Researcher: How does a binder grip a surface where prolines and a tryptophan sit beside charged helix residues and the edge of a strand? That is the problem posed by this site on the MIP18 family-like domain-containing protein.

The target sequence is: MVTKEEVLEALKAVSDPEIGYDVVNLGLVYDIQINGNRVYIKMTMTAPTCPVTPWILSEAQRVVEELPGVEACDIELVWDPPWNPKMMSDEAKQALNIDY

The starting binder is: GKRVELLLFRISPRGNMRLLERIDAEYSDREIMRLIREALEVAERGEDSYVEVYEDFFSVRYRRNGRTYMRAIFAEGVRELYERLQ

The two are predicted to dock like this:
């Protein structure tokens, strides 16, 4: 059975190409629910008008579905709660020179 | 051929998006142009269609049966292929 830790690690391969950092460290992954071999992911984006959003969602689904034991991954983009920079990991805040 | 991603999303009134279908395959330029035409035809049968095109990204959003959908095509140079469909 896949674990949340394995899903999070896979998602680190998915980057926001405009920011140059991965979706996990940016704090964009809001929820991971695992039910047997099926995974549900709730995530957001830093801005609602980003044209690469569909690609990022597609990549997130792909990398999770490639994990052993995952038969299907359902990806949902949500806007509530709104993302803010405090949601980033300390590593990402340092790398992007953000004081929060 | 080129690597192509074909995506279908459902978009909620609040702007949430759910990825319904993902197809990764290799297609020729002619096949990509046919896929673009087919997406536009599906959108035309709906309401309120809206097209966005970037260098490597094509999408069309539309309403059908009270729901909003988006069909997207990621392919190298897809804008050029879209422009050739005249």
């Amino acid at each position: 059975m896949v674990t949340k830790e394995e899903v999070l690690e896979a998602l680190k391969a998915v980057s926001d190409p405009e920011i140059g950092y991965d979706v996990v460290n940016l704090g964009l992954v809001y929820d991971i629910q695992i039910n047997g071999n099926r995974v549900y992911i709730k995530m957001t984006m830093t801005a609602p008008t980003c044209p690469v959003t569909p690609w990022i969602l597609s990549e997130a689904q792909r990398v999770v579905e490639e994990l052993p034991g995952v038969e299907a991954c359902d990806i949902e983009l949500v806007w509530d709660p709104p993302w803010n920079p405090k949601m980033m990991s300390d590593e990402a805040k340092q790398a992007l020179n953000i004081d929060y | 051929g080129k690597r192509v991603e074909l995506l279908l999303f459902r978009i909620s009134p609040r702007g949430n998006m759910r990825l319904l279908e993902r197809i990764d395959a290799e297609y020729s330029d002619r096949e990509i142009m046919r896929l673009i035409r087919e997406a536009l035809e599906v959108a035309e049968r709906g309401e309120d269609s809206y097209v966005e095109v970037y260098e490597d990204f094509f999408s069309v959003r539309y309403r059908r049966n009270g729901r909003t959908y988006m069909r997207a095509i990621f392919a190298e140079g897809v804008r050029e292929l879209y422009e050739r469909l005249q």

Modeller: The binder pairs its second strand with the backbone of target Ile75 and Leu77, and lays its sheet over the target helix carrying Pro54, Trp55 and Ser58. Every structure and binding effect here is computed by a prediction model, not measured. Each edit changes a binder residue in the baseline, meaning the best design so far.

Researcher: Phe74, on the fifth strand, rests against target Pro54 and Trp55. Tell me what Phe74Met does to affinity.

Modeller: It leaves predicted affinity about the same, so the baseline stays. Methionine keeps target Trp55 but loses Pro54, suggesting that a flexible nonpolar chain can stand in for the ring.

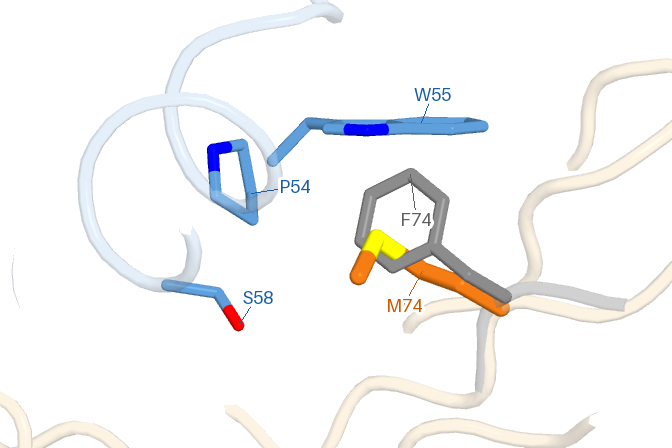
Phe74Met, with the old side chain gray, the new one orange, and target Pro54, Trp55 and Ser58 blue. These views use one predicted model apiece and draw its polar contacts as dashes; a bond that most other predictions lack is treated as absent in the text.

Researcher: Arg14, in a loop, only grazes target Trp79. Predict the consequence of Arg14Lys for target engagement.

Modeller: Stronger engagement is predicted, and Lys14 joins the baseline. Lysine also just brushes Trp79, but binder Arg18 gains a salt bridge to target Glu76, so the benefit may be indirect.

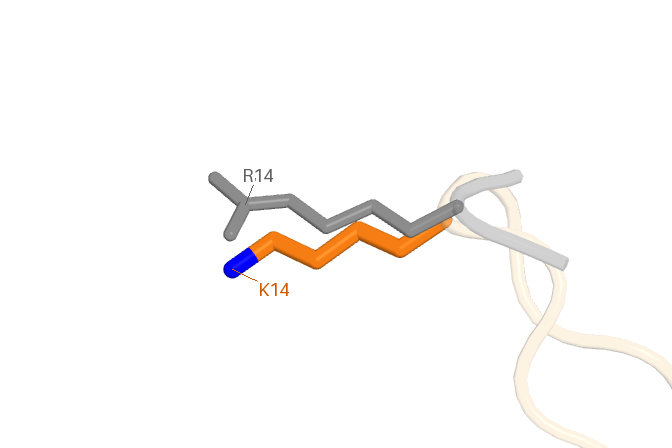
Arg14Lys, with no target residue near enough to be drawn.

Researcher: Glu5, on the first strand, hydrogen-bonds to target Ser58 and sits near the similarly charged Glu59. Could Glu5Tyr give a tighter hold?

Modeller: No, the modelled hold stays similar, and Glu5 remains. Tyrosine leans on target Trp55 instead. Added packing and relief from repulsion may merely offset the lost hydrogen bond.

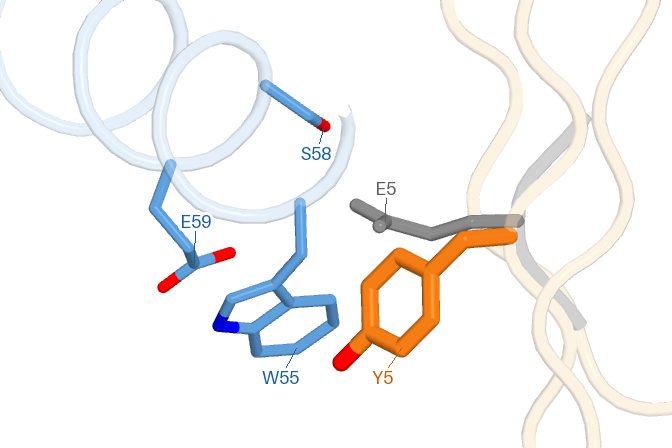
Glu5Tyr beside target Trp55, Ser58 and Glu59.

Researcher: Arg22, on the second strand, lies against target Ser58 and Arg62, hydrogen-bonds to Gln61 and forms a salt bridge with Glu65. Is binding gained or reduced with Arg22Val?

Modeller: Greatly reduced, in the prediction. The variant cannot be placed reliably on the target, so there are no new contacts to read. Valine presumably lacks the reach and charge for those polar partners.

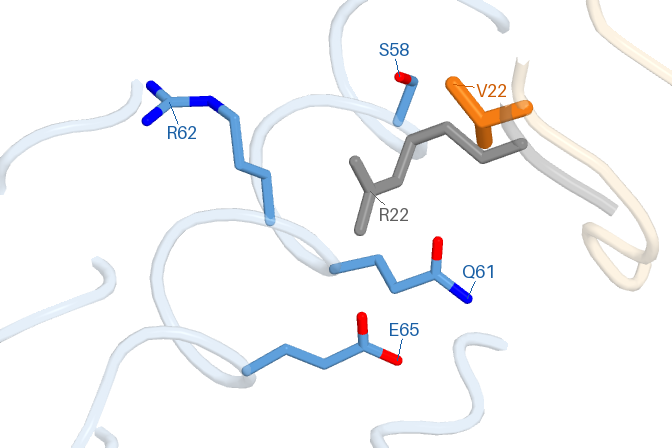
Arg22Val with target Ser58, Gln61, Arg62 and Glu65.

Researcher: Leu19, on the same strand, touches target Ser58 and Gln61 and pairs its backbone with Ile75. After Leu19Ser, does the binder attach better?

Modeller: No, it is predicted to attach far less well. Serine hydrogen-bonds to target Gln61, and binder Glu5 to target Trp55, but the leucine's packing and backbone pairing disappear. Binder Arg22 also loses its bond to Gln61. Leucine's bulk probably keeps this strand seated.

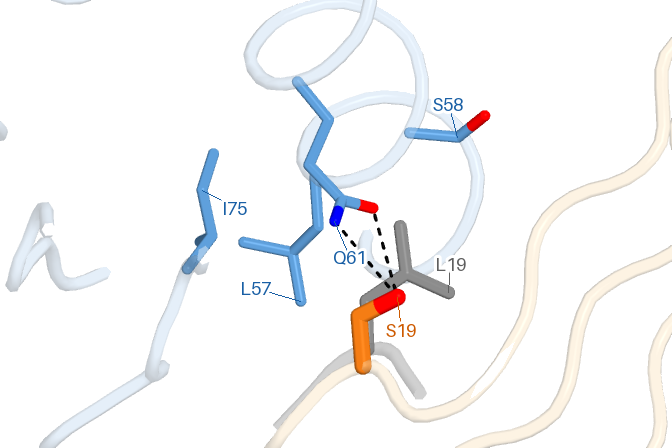
Leu19Ser among target Leu57, Ser58, Gln61 and Ile75.

Researcher: Phe57, on the binder's fourth strand, sits against target Pro54. What does Phe57Trp do to affinity?

Modeller: It lowers predicted affinity sharply. Tryptophan reaches target Pro51 as well as Pro54, so the contacts don't explain the loss. The larger ring may be awkward to accommodate.

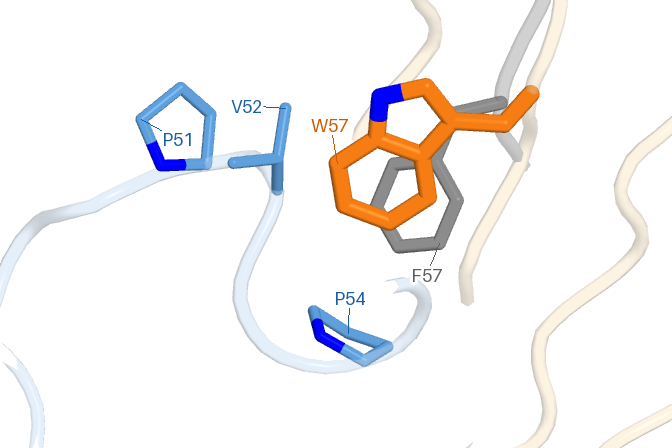
Phe57Trp near target Pro51, Val52 and Pro54.

Researcher: Leu7, on the first strand, meets target Pro54 and Ser58. What consequence do you expect from Leu7Thr?

Modeller: Weaker engagement is expected. Threonine loses Pro54 and scarcely reaches Ser58. Being shorter and more polar, it probably leaves that face of the target helix poorly covered.

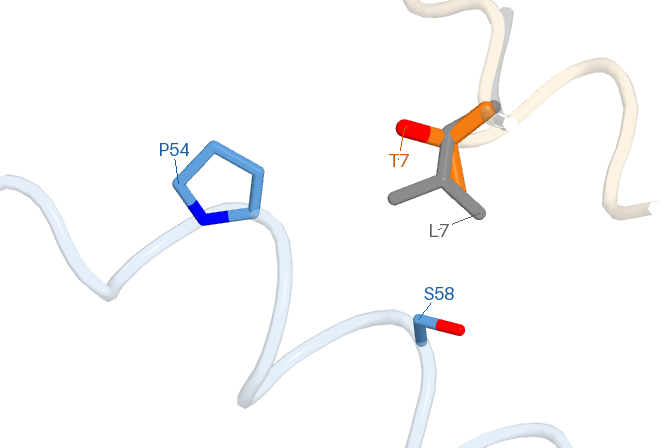
Leu7Thr facing target Pro54 and Ser58.

Researcher: Back to Arg22, which spans target Ser58, Gln61, Arg62 and Glu65. Could Arg22Leu tighten the hold?

Modeller: No, the computed hold is far looser, with no trustworthy bound arrangement. Leucine is longer than valine, but nonpolar bulk apparently cannot replace arginine's hydrogen bond and salt bridge.

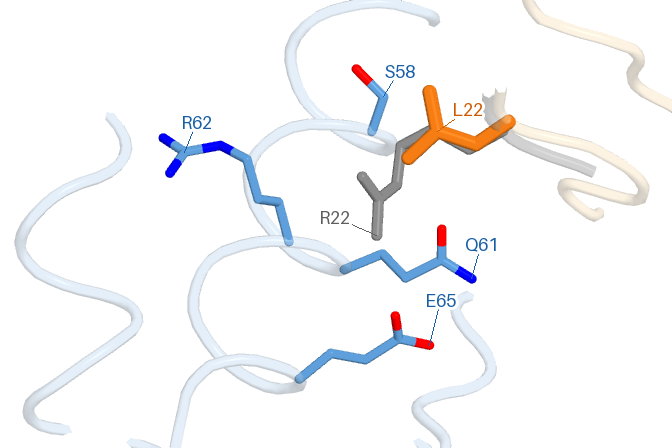
Arg22Leu beside target Ser58, Gln61, Arg62 and Glu65.

Researcher: Phe9, on the first strand, nestles against target Pro54 and Leu57. Is binding gained or reduced with Phe9Tyr?

Modeller: Predicted binding is much reduced. Tyrosine keeps those contacts and hydrogen-bonds to the Pro54 backbone, while binder Arg18 loses its salt bridge to target Glu76. Burying a hydroxyl in this nonpolar spot may cost more than the new bond repays.

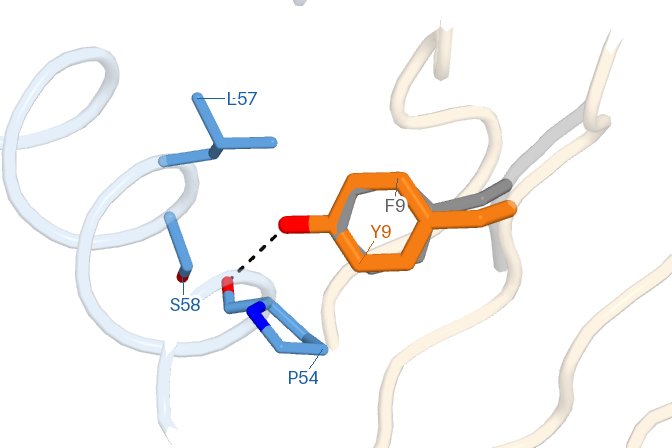
Phe9Tyr with target Pro54, Leu57 and Ser58.

Researcher: Binder Phe57 still rests on target Pro54. After Phe57Tyr, does the binder attach better than before?

Modeller: Yes, it is predicted to attach far better, and Tyr57 joins Lys14 in the baseline. Tyrosine covers target Cys50, Pro51 and Pro54. Binder Glu52 and Tyr54 also reach Cys50, and binder Phe74 reaches Pro51. The likely gain is a closer fit of the sheet against this target loop.

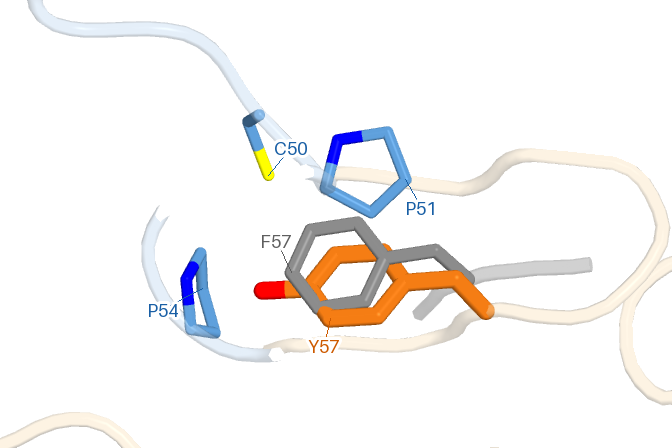
Phe57Tyr alongside target Cys50, Pro51 and Pro54.

Researcher: With Tyr57 lying across target Cys50, Pro51 and Pro54, tell me what Tyr57Ile does to affinity.

Modeller: It lowers computed affinity, so tyrosine stays. Isoleucine touches target Pro51 and Val52, but the neighbouring contacts that came with tyrosine vanish, and binder Arg3 approaches the similarly charged target Arg62. A short, branched chain seems unable to support the same fit.

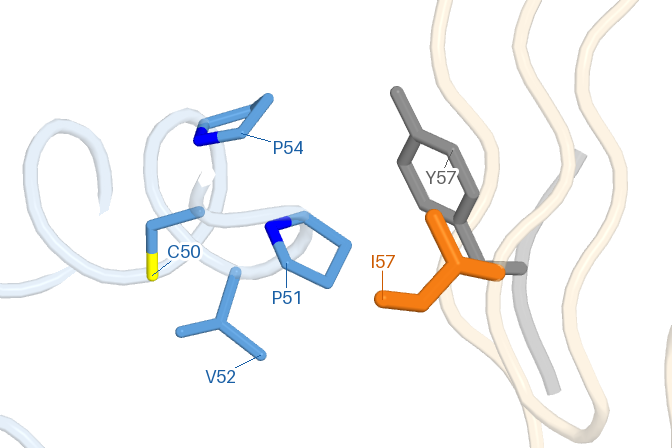
Tyr57Ile with target Cys50, Pro51, Val52 and Pro54.

Researcher: Leu7 covers target Pro54 and Ser58. Predict the consequence of Leu7Phe for engagement.

Modeller: Far weaker engagement is predicted, and the binder's placement becomes uncertain. The ring may crowd the target helix. Taken with threonine, this suggests a space suited to a medium-sized nonpolar side chain.

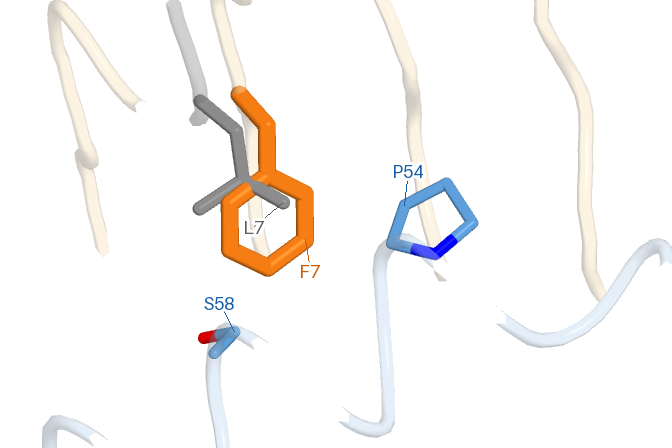
Leu7Phe next to target Pro54 and Ser58.

Researcher: Arg22 has polar partners in target Gln61 and Glu65. Could Arg22Gln give a tighter hold?

Modeller: No, the predicted hold is much looser, and no dependable complex emerges. Glutamine can hydrogen-bond, yet it fares like valine and leucine, which points to arginine's charge, its length or both.

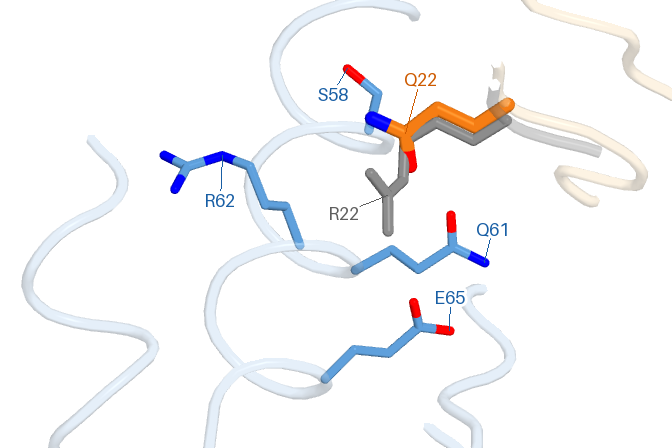
Arg22Gln near target Ser58, Gln61, Arg62 and Glu65.

Researcher: Tyr54, on the binder's third strand, leans on target Cys50 and Pro51. Is binding gained or reduced with Tyr54Asn?

Modeller: Modelled binding is heavily reduced. Asparagine only skims Pro51, binder Glu52 loses target Cys50, and binder Tyr57 loses both loop residues. The Tyr54 ring probably supports its neighbours' packing as well as supplying its own.

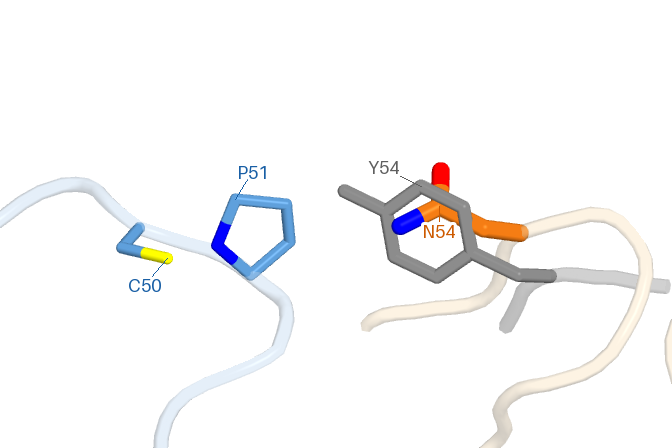
Tyr54Asn beside target Cys50 and Pro51.

Researcher: Asn16, on the second strand, touches target Leu77 and Val78 and hydrogen-bonds to the Trp79 backbone. Does the binder attach better after Asn16Asp?

Modeller: No, it is expected to attach far less well than this baseline. Aspartate keeps Val78 and the hydrogen bond, but loses Leu77 and brings negative charge near target Glu76. Some packing on target Cys50 and Pro51 also goes. Repulsion may contribute, though these changes can't be separated.

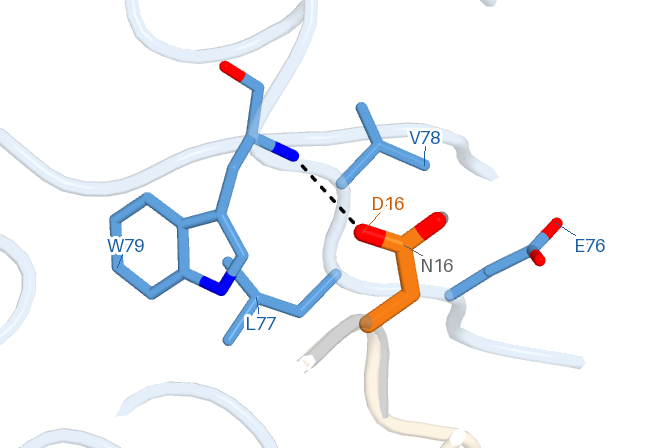
Asn16Asp with target Glu76, Leu77, Val78 and Trp79.

Researcher: Glu5 still bonds to target Ser58, close to Glu59. What does Glu5Arg do to affinity?

Modeller: It raises predicted affinity, and Arg5 enters the baseline. Arginine keeps the hydrogen bond, lies along target Trp55 and Ser58, and forms a salt bridge with Glu59, despite having target Arg62 nearby. Tyrosine removed the negative charge without benefit on an earlier baseline, so the new charge pairing is the likely advantage.

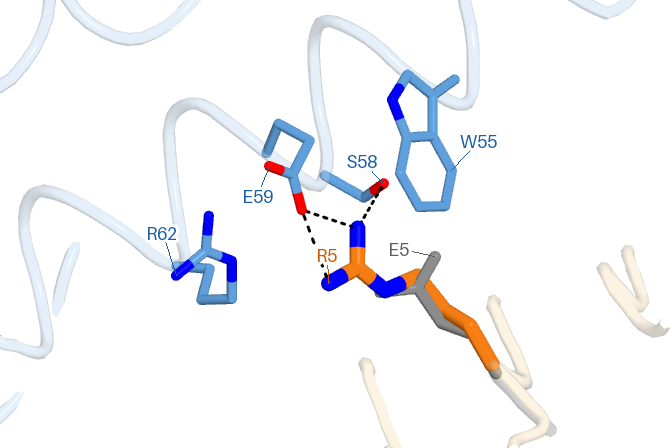
Glu5Arg among target Trp55, Ser58, Glu59 and Arg62.

Researcher: Phe74 now contacts target Pro51, Pro54 and Trp55. What do you predict for engagement with Phe74Tyr?

Modeller: Little change is predicted, so phenylalanine stays. Tyrosine rests on Pro54 and Trp55 and hydrogen-bonds to the backbone of Pro51 and Trp55. Those bonds may only repay the cost of taking the hydroxyl out of water.

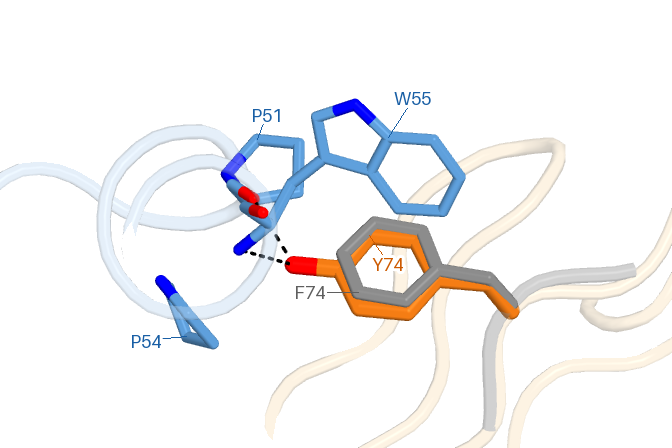
Phe74Tyr facing target Pro51, Pro54 and Trp55.

Researcher: Asn16 still meets target Leu77, Val78 and the Trp79 backbone. With Arg5 in the binder, could Asn16Asp tighten the hold?

Modeller: No, the modelled hold stays similar, and Asn16 is kept. Aspartate again sits near target Glu76. Binder Arg18 loses its salt bridge there, while binder Met17 gains contact with target Leu57. The contacts don't clearly explain why the earlier penalty is absent, but the edit's cost appears to depend on the surrounding design.

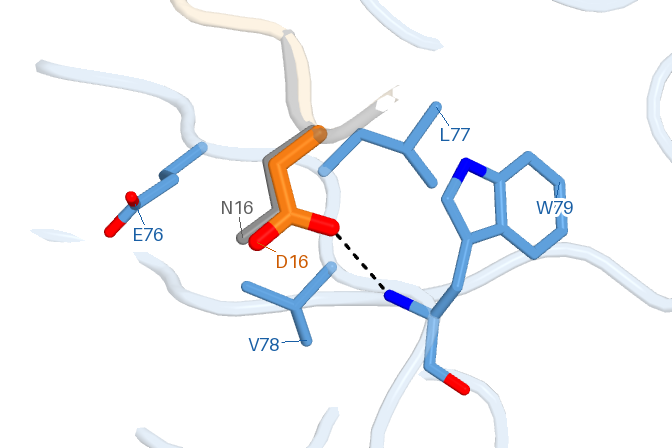
Asn16Asp alongside target Glu76, Leu77, Val78 and Trp79.

Researcher: Phe74 lies against target Pro51, Pro54 and Trp55. After Phe74Glu, does the binder attach better?

Modeller: No, it is predicted to attach less well. Glutamate touches Trp55 and bonds to its backbone but leaves the prolines, and binder Glu52 and Tyr54 lose target Cys50. Since methionine and tyrosine are tolerated, a charged group probably suits this nonpolar patch poorly.

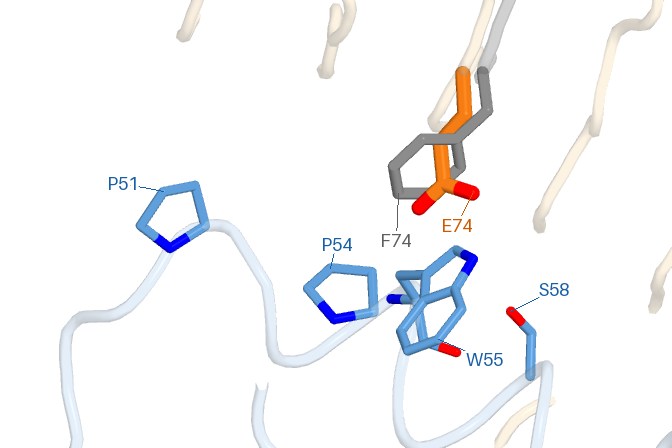
Phe74Glu with target Pro51, Pro54, Trp55 and Ser58.

Researcher: Which design comes out best overall?

Modeller: The one carrying Arg14Lys + Phe57Tyr + Glu5Arg. Its predicted binding is far better than the starting binder's, and its interface is modelled with confidence.

Its sequence is: GKRVRLLLFRISPKGNMRLLERIDAEYSDREIMRLIREALEVAERGEDSYVEVYEDYFSVRYRRNGRTYMRAIFAEGVRELYERLQ

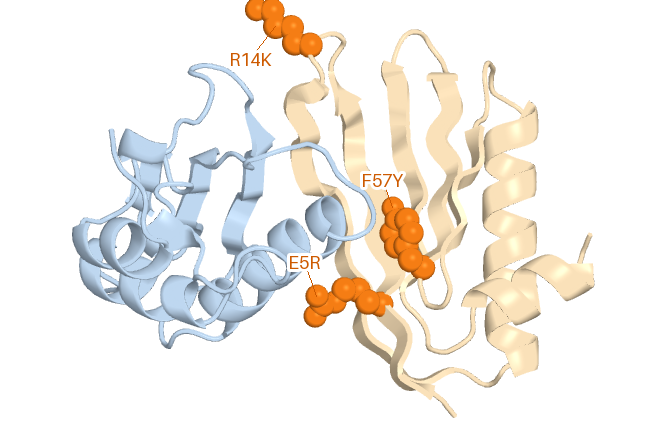
The whole final complex, with the target pale blue, the binder pale orange and the side chains that differ from the start as orange spheres.

Researcher: So what does this target want from a binder?

Modeller: The predictions favor a closely fitted, uncharged surface over target Cys50, Pro51, Pro54 and Trp55. On the binder, that means tyrosines at 54 and 57, leucine at 7 and phenylalanine at 9, while 74 accepts phenylalanine, methionine or tyrosine. They also favor long, positive side chains facing the helix's acids, with binder Arg22 meeting target Glu65 and binder Arg5 meeting target Glu59. Along the target's strand, they favor backbone pairing through binder Met17 and Leu19, with leucine's bulk retained. Lysine is preferred at binder position 14, perhaps because it helps Arg18 reach target Glu76.

In the binder, the predictions argue against a shorter, neutral residue at 22, small polar residues at 7, 19 or 54, and larger side chains such as phenylalanine at 7 or tryptophan at 57. They also disfavor isoleucine at 57, a hydroxyl on the ring at 9, and negative charge at 74 or, depending on the surrounding design, at 16.